Side-chain swaps in a nanobody against a rhodanese-like protein

The target is a rhodanese-like domain-containing protein from Blastopirellula marina.

Target sequence: MQSINADQLKTRQNQGERLTLINTLSEASFESTRIPGSINIPLEKSDFEKRVEQTIGGKNQPVVLYCASADCHSSTKAAKRLEESGFTEVMDFEGGAKEWEEQGGHLAHAS

Starting nanobody, numbered sequentially along the chain rather than by an antibody scheme: DVQLQASGGGSVQAGGSLRLSCVASQNVDSFMLVGWYRQVPGSQRERVALILDDSAYYAGSVEGRFTISRDNAKNSIYLQMNNLKPEDSAVYYCRASDDGIYWGQGTQVTVSS

Computed backbone of the complex, before any changes:
Amino acid sequence: MQSINADQLKTRQNQGERLTLINTLSEASFESTRIPGSINIPLEKSDFEKRVEQTIGGKNQPVVLYCASADCHSSTKAAKRLEESGFTEVMDFEGGAKEWEEQGGHLAHAS
Amino acid sequence: DVQLQASGGGSVQAGGSLRLSCVASQNVDSFMLVGWYRQVPGSQRERVALILDDSAYYAGSVEGRFTISRDNAKNSIYLQMNNLKPEDSAVYYCRASDDGIYWGQGTQVTVSS
């Protein structure tokens, strides 16, 4: 599993890469605060790995996992589970939504 | 054997609207995921919109302009496309998945400037 930071993520997005960002927190947390364009798949939801696989289109597709901050371990746990299930390009954005905003990124909220 | 049939493509000028429809041979609320993808020649299919469980998600390039919906009574999935741009031109495919992945045949959308 690879770590990725906000600068690396922005750079790859600016280069036109179509990276799927997955928020591993609860629906309530995602509705409250999220990176625009990300998809919510809570780690505790049944069939987590299957939901991710279907969302990204296969286990060999790149995926970025994130949660609230570096103190939130949900995305790191999710990344390990995906690798154990045979996913080959798993990236963990450990700094999460907090790092994204601190580095000038926009966060969306429920409207 | 699940069959998906997409329709509603066509030619429009920039700023126009189109509504794509995708009719399933079985109940669409039985799928874990339903969605719309698009592809230009020489590129991989890209996700445009999906419904995962009851929540809709959009590519950033179409957010605020496109709306995905599902009508279980008609076994249909729709994509309402507003304020179309030339970069939205592509073949659009509907998708449904549960244990398997099912694709509709494409419908061409062409947006001229």
């Amino acid at each position: 599993m690879q770590s990725i930071n906000a600068d690396q993520l922005k750079t790859r997005q600016n280069q036109g890469e179509r990276l799927t960002l997955i928020n591993t927190l609860s629906e309530a947390s995602f509705e409250s605060t999220r990176i625009p364009g990300s998809i919510n798949i809570p780690l505790e939801k049944s069939d987590f790995e299957k939901r991710v696989e279907q969302t990204i289109g296969g286990k060999n597709q790149p995926v970025v996992l994130y949660c609230a901050s570096a103190d939130c371990h949900s995305s790191t746990k999710a990344a390990k589970r995906l690798e154990e299930s045979g996913f080959t390009e798993v990236m963990d954005f450990e700094g999460g939504a907090k790092e994204w905003e601190e580095q000038g990124g926009h966060l969306a909220h429920a409207s | 054997d699940v069959q998906l049939q997409a329709s509603g493509g066509g030619s429009v000028q920039a700023g126009g609207s189109l509504r794509l429809s995708c009719v399933a041979s079985q109940n669409v609320d039985s799928f874990m995921l339903v969605g719309w993808y698009r592809q230009v020649p020489g590129s991989q299919r890209e996700r445009v919109a999906l419904i995962l469980d009851d929540s809709a998600y959009y590519a950033g390039s179409v957010e605020g302009r496109f709306t995905i919906s599902r009508d279980n009574a008609k076994n249909s999935i729709y994509l309402q496309m507003n304020n179309l741009k030339p970069e939205d031109s592509a073949v659009y495919y509907c998708r449904a998945s549960d244990d398997g992945i099912y694709w509709g045949q494409g419908t061409q959308v062409t947006v001229s400037s």

All structures and binding effects here come from calculation, and only experiments could confirm them.

The first variant changes the binder's aspartate 53 to glutamate. Asp53 sits in CDR2 and forms salt bridges with target Lys45 and Arg51. Predicted binding is weaker, and the variant has no reliable modelled position on the target. The charge is the same, so the extra methylene probably carries the carboxylate past the spot where it fits best. The starting design remains the current lead.

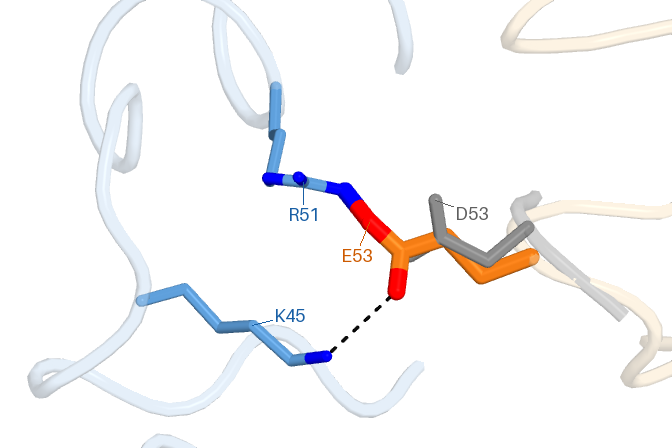
Aspartate 53 to glutamate near Lys45 and Arg51, with the old side chain in gray, the new one in orange and target residues in blue. Each close-up shows one of several predicted models, with close polar atoms joined by dashes; a bond that most other predictions lack is treated as absent in the text.

In CDR3, the next swap is serine 97 to histidine. The serine hydrogen-bonds to Gln54, on a target helix. The result is a large predicted loss, with no trustworthy arrangement of the complex. Histidine can also form hydrogen bonds, but its ring may be too bulky for a place that suits a small hydroxyl. Ser97 stays.

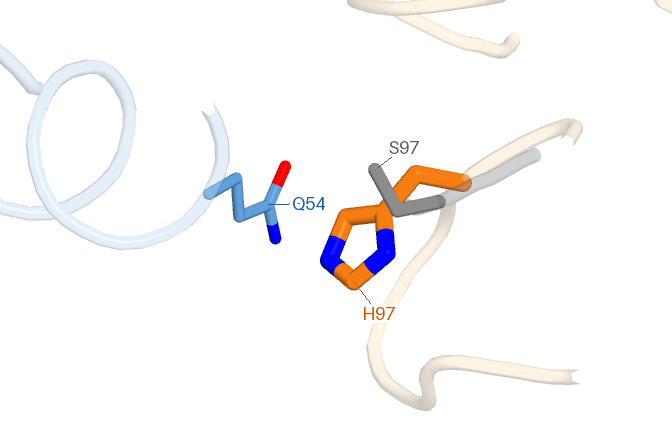
Serine 97 to histidine, shown with target Gln54.

Back in CDR2, a variant takes aspartate 53 to phenylalanine, putting an aromatic ring in place of the partner of target Lys45 and Arg51. The calculation disfavors it and leaves its placement uncertain. A ring cannot form salt bridges, and together with the glutamate result this suggests that both negative charge and short reach matter here. The current lead keeps Asp53.

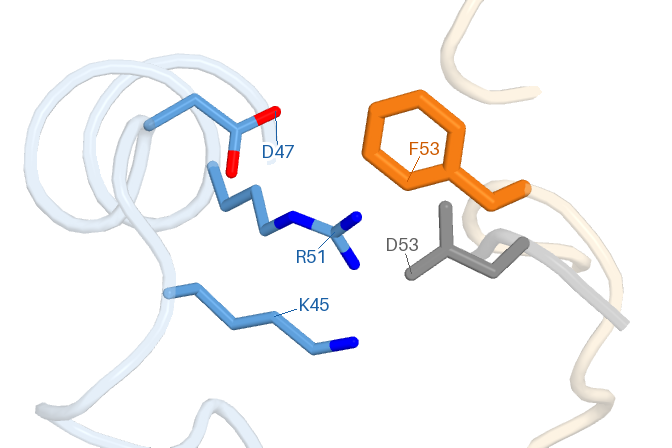
Aspartate 53 to phenylalanine, with target Lys45, Asp47 and Arg51.

Another CDR2 swap is tyrosine 57 to arginine. The tyrosine rests against target Phe30, Ile39 and Asn40 and hydrogen-bonds to the Asn40 backbone. This variant is predicted to bind far more weakly and is dropped. It yields no dependable model of the contacts, but a flexible, charged chain is likely a poor substitute for a flat ring on this largely nonpolar patch.

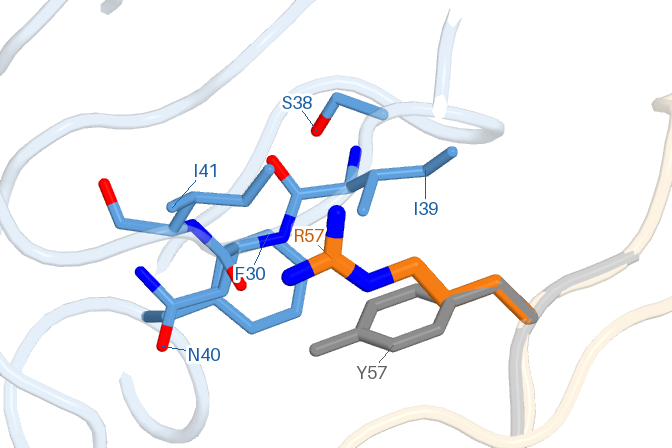
Tyrosine 57 to arginine, with the variant laid onto the earlier design's pose beside target Phe30, Ser38, Ile39, Asn40 and Ile41.

Next door in CDR2, the swap is tyrosine 58 to lysine, at a residue with no consistent target contact. Predicted affinity is about the same. The lysine also finds no steady partner, which probably explains the tolerance. Elsewhere, the backbone hydrogen bond from binder Asp98 to target Lys50 disappears without evident cost. The current lead is unchanged.

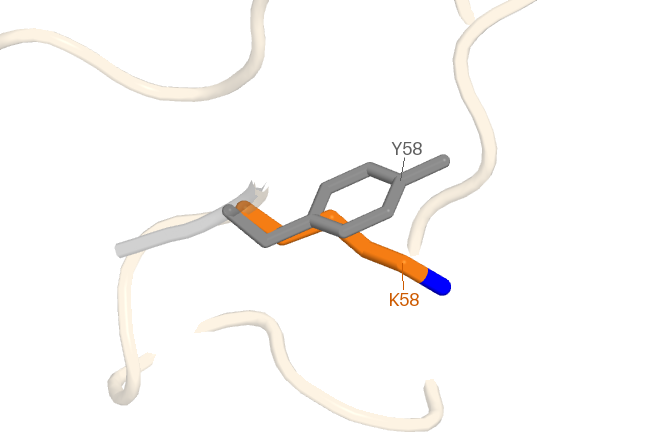
Tyrosine 58 to lysine, with no target residue close enough to be drawn.

The next variant changes arginine 95 to serine in CDR3. The arginine hydrogen-bonds to both the side chain and the backbone of target Gln54. Predicted binding is much weaker, and the calculation cannot place the nanobody with confidence. Serine is polar, but presumably too short to reach where the guanidinium group does. Arg95 is retained.

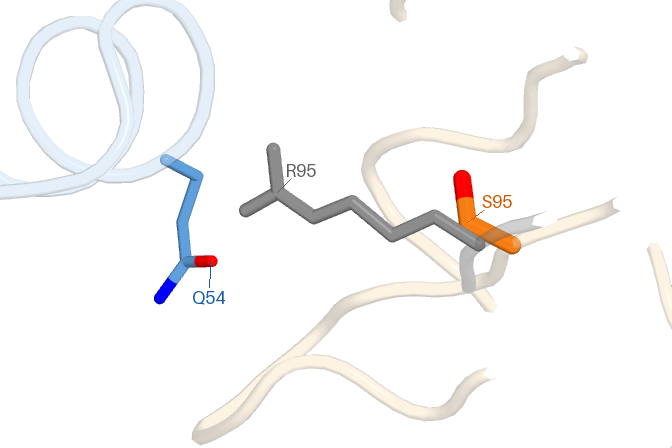
Arginine 95 to serine, shown with target Gln54.

Nearby, serine 97 to isoleucine replaces the CDR3 hydroxyl that bonds to target Gln54 with a branched hydrocarbon. The swap is strongly disfavored by the calculation, and no convincing complex emerges. Isoleucine cannot make the side-chain hydrogen bond and, like histidine, is larger than serine. The position appears to need something small and polar, so Ser97 remains.

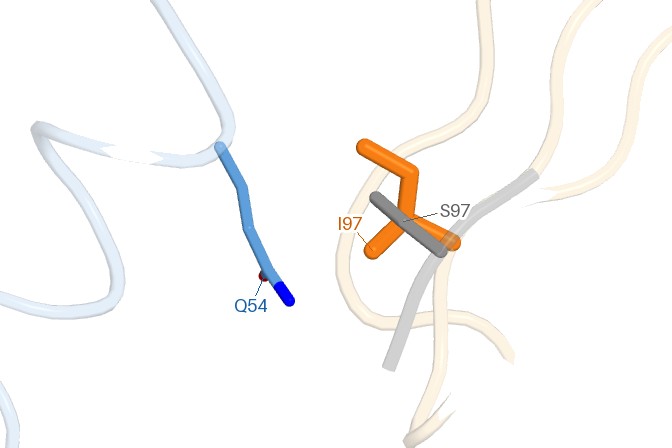
Serine 97 to isoleucine, shown with target Gln54.

In CDR1, the swap is leucine 33 to isoleucine. The leucine lies against target Gln54. Predicted binding is essentially unchanged. Isoleucine keeps that contact and also touches target Thr55, so two nonpolar side chains of equal size seem to serve about equally well. The current lead keeps Leu33.

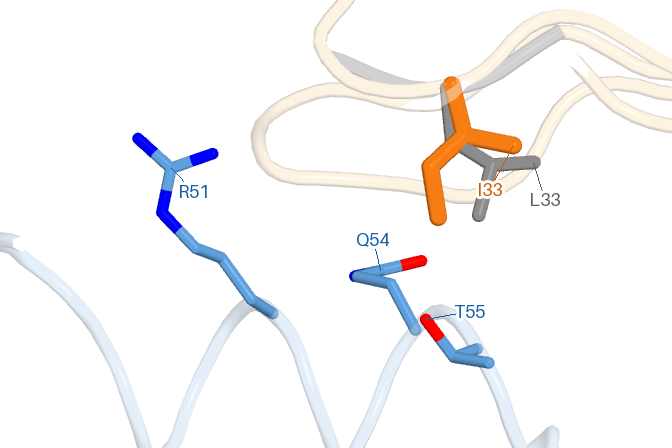
Leucine 33 to isoleucine, with target Arg51, Gln54 and Thr55.

Returning to CDR2, tyrosine 57 to phenylalanine removes the hydroxyl from the residue that covers target Phe30, Ile39 and Asn40 and bonds to the Asn40 backbone. Predicted affinity is higher. The ring keeps the same packing partners, the hydrogen bond is gone, and the binder's framework Arg47 now leans on target Ile39. The ring seems to be what matters, and the hydroxyl's bond may not have repaid the cost of taking it out of water. This variant becomes the current lead.

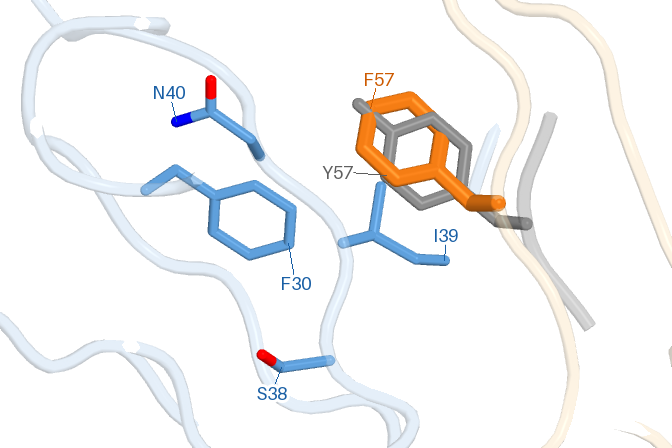
Tyrosine 57 to phenylalanine, with target Phe30, Ser38, Ile39 and Asn40.

On the Phe57 design, the next swap is aspartate 99 to asparagine in CDR3, where the aspartate forms a salt bridge with target Lys50. The outcome is a predicted loss. Asparagine still reaches Lys50, but through a hydrogen bond alone, and binder Leu33 no longer rests on target Gln54. Since the two side chains are nearly the same shape, the missing charge is the likely cause. Asp99 stays.

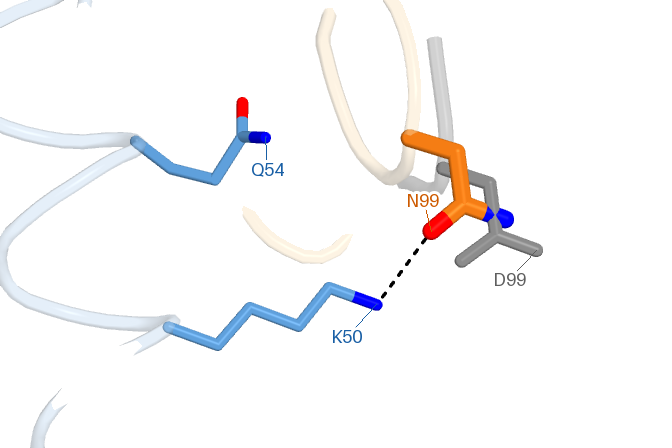
Aspartate 99 to asparagine, with target Lys50 and Gln54.

A further CDR2 variant takes phenylalanine 57 to valine, exchanging the ring on target Phe30, Ile39 and Asn40 for a small branched group. It is predicted to bind much more weakly than the current lead, and its position on the target is unresolved. Nonpolar character alone seems insufficient, probably because valine cannot span the patch. Phe57 is kept.

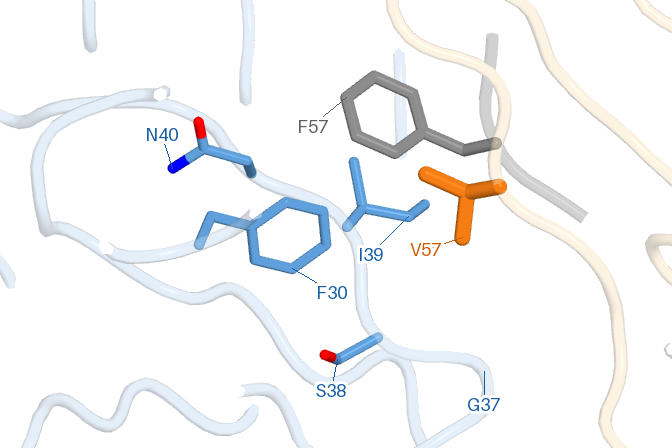
Phenylalanine 57 to valine, with target Phe30, Gly37, Ser38, Ile39 and Asn40.

In CDR3, arginine 95 to methionine alters the residue that hydrogen-bonds to the side chain and backbone of target Gln54. Predicted affinity is far lower, with no reliable bound structure. Methionine offers much of the length but no hydrogen-bond donor, while serine offered a donor without the length. The site probably needs both, and the current lead keeps Arg95.

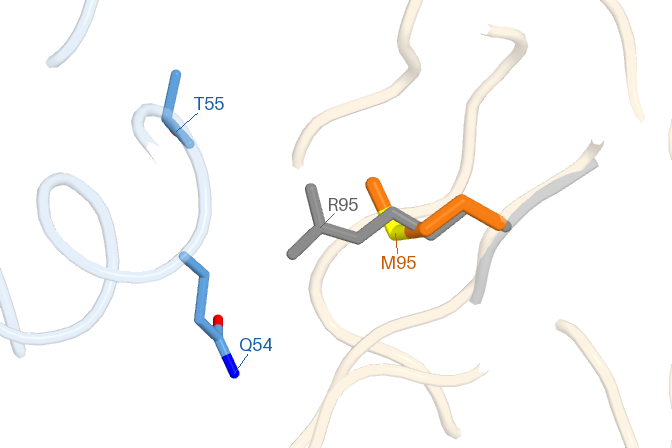
Arginine 95 to methionine, with target Gln54 and Thr55.

Phenylalanine 57 to aspartate places a short acid where the CDR2 ring meets target Phe30, Ile39 and Asn40. A large predicted loss follows, and the model does not settle on a credible complex. Aspartate likely covers too little surface while bringing a charge against nonpolar groups. Of the residues tried here, only the aromatics give a well-defined interface, and Phe57 stays.

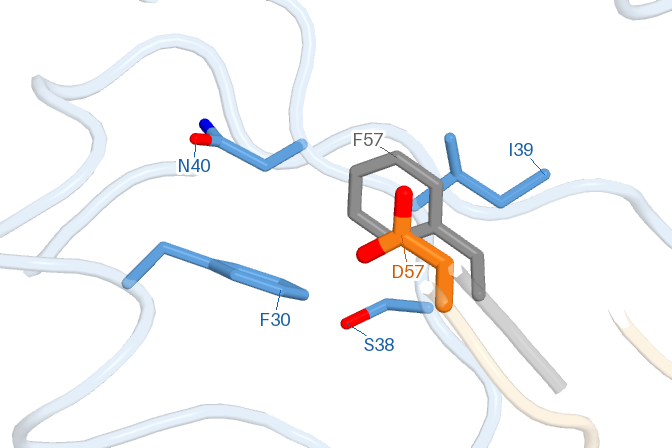
Phenylalanine 57 to aspartate, with target Phe30, Ser38, Ile39 and Asn40.

Also in CDR2, a variant changes serine 55 to valine. The serine only grazes target Glu27. Predicted binding is stronger. Valine makes just as little contact with Glu27, and binder Leu33 loses its packing against target Gln54, so the contacts do not explain the gain. An effect on the shape of the loop is possible but unproven. Val55 joins Phe57 in the current lead.

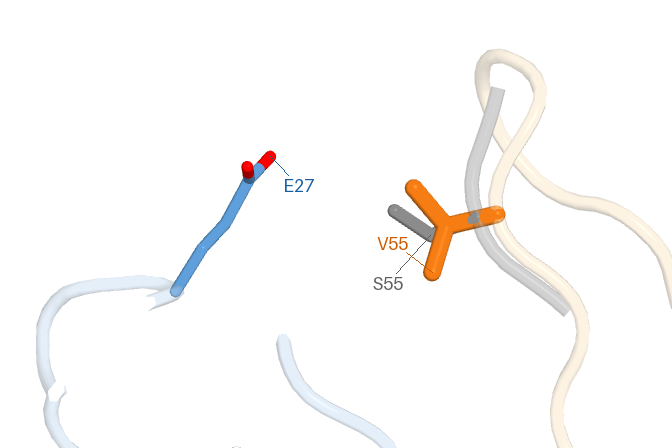
Serine 55 to valine, shown with target Glu27.

With Val55 in place, aspartate 99 to asparagine is tried again at the CDR3 salt bridge to target Lys50. This time the calculation strongly disfavors it. The salt bridge again becomes a hydrogen bond, and a new bond from binder Arg47 to the backbone of target Gly37 does not compensate. Both backgrounds point to the value of the charge, though the contacts leave the larger penalty unexplained. Asp99 is retained.

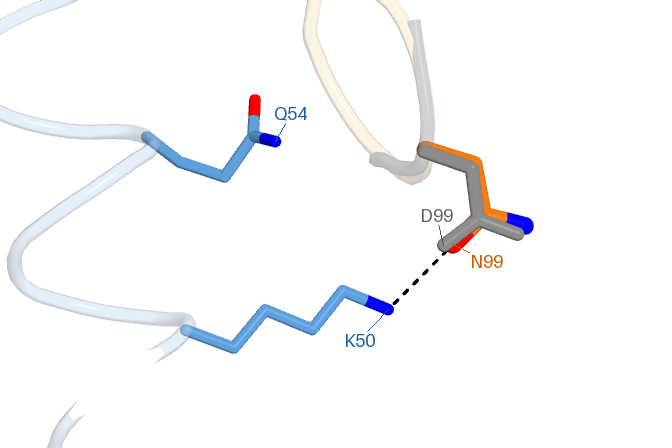
Aspartate 99 to asparagine, drawn with target Lys50 and Gln54.

Further along CDR3, the swap is isoleucine 101 to glutamine. In the current lead, the isoleucine sits against Gly57 in a target loop. The variant is predicted to bind more tightly. Glutamine only brushes Gly57, so no new contact accounts for this; a polar side chain may simply suit a partly exposed position better. The swap is carried forward.

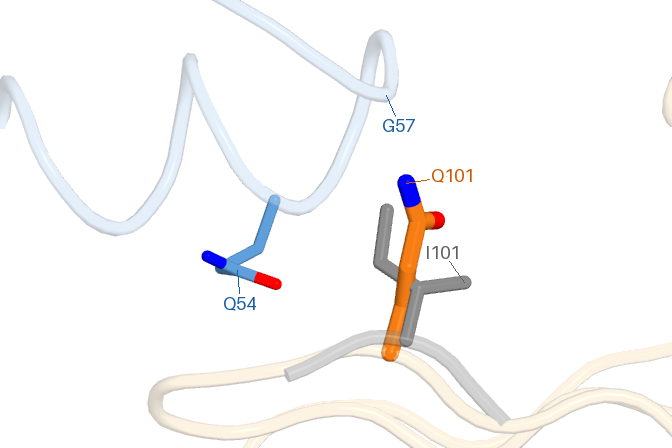
Isoleucine 101 to glutamine, with target Gln54 and Gly57.

This last variant is the best overall, combining serine 55 to valine, tyrosine 57 to phenylalanine and isoleucine 101 to glutamine. Its predicted binding is much stronger than that of the starting nanobody, and its interface is modelled with confidence.

Final sequence: DVQLQASGGGSVQAGGSLRLSCVASQNVDSFMLVGWYRQVPGSQRERVALILDDVAFYAGSVEGRFTISRDNAKNSIYLQMNNLKPEDSAVYYCRASDDGQYWGQGTQVTVSS

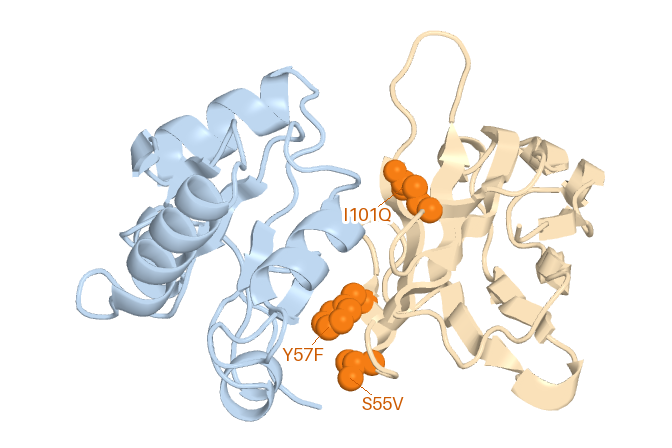
The whole final complex, with the target in pale blue, the binder in pale orange and the side chains that differ from the start as orange spheres.

Against this target, the predictions favor an aromatic ring at binder position 57, preferably phenylalanine, over the patch formed by target Phe30, Ile39 and Asn40. Around target Gln54 they favor a long hydrogen-bond donor, binder Arg95, and a small hydroxyl, binder Ser97. The target's basic residues call for aspartates: binder Asp99 pairs with Lys50, and binder Asp53 pairs with Arg51 while lying against Lys45.

The final model also has binder Met32 on target Lys50, Arg51 and Gln54, binder Leu52 on target Ile41, and the binder's Asp98 backbone bonded to target Gln54. From the framework, Glu46 forms a salt bridge with target Arg18 and Arg47 rests on target Ile39. None of these binder residues is varied, so their importance is untested. At the margins, the calculation prefers Val55 and Gln101 for reasons the contacts do not reveal, and it tolerates isoleucine at 33 and lysine at 58.

The predictions argue against small or charged residues at binder position 57, bulk at 97, loss of reach or donors at 95, removal of either negative charge at 53 or 99, and even a slightly longer acid at 53.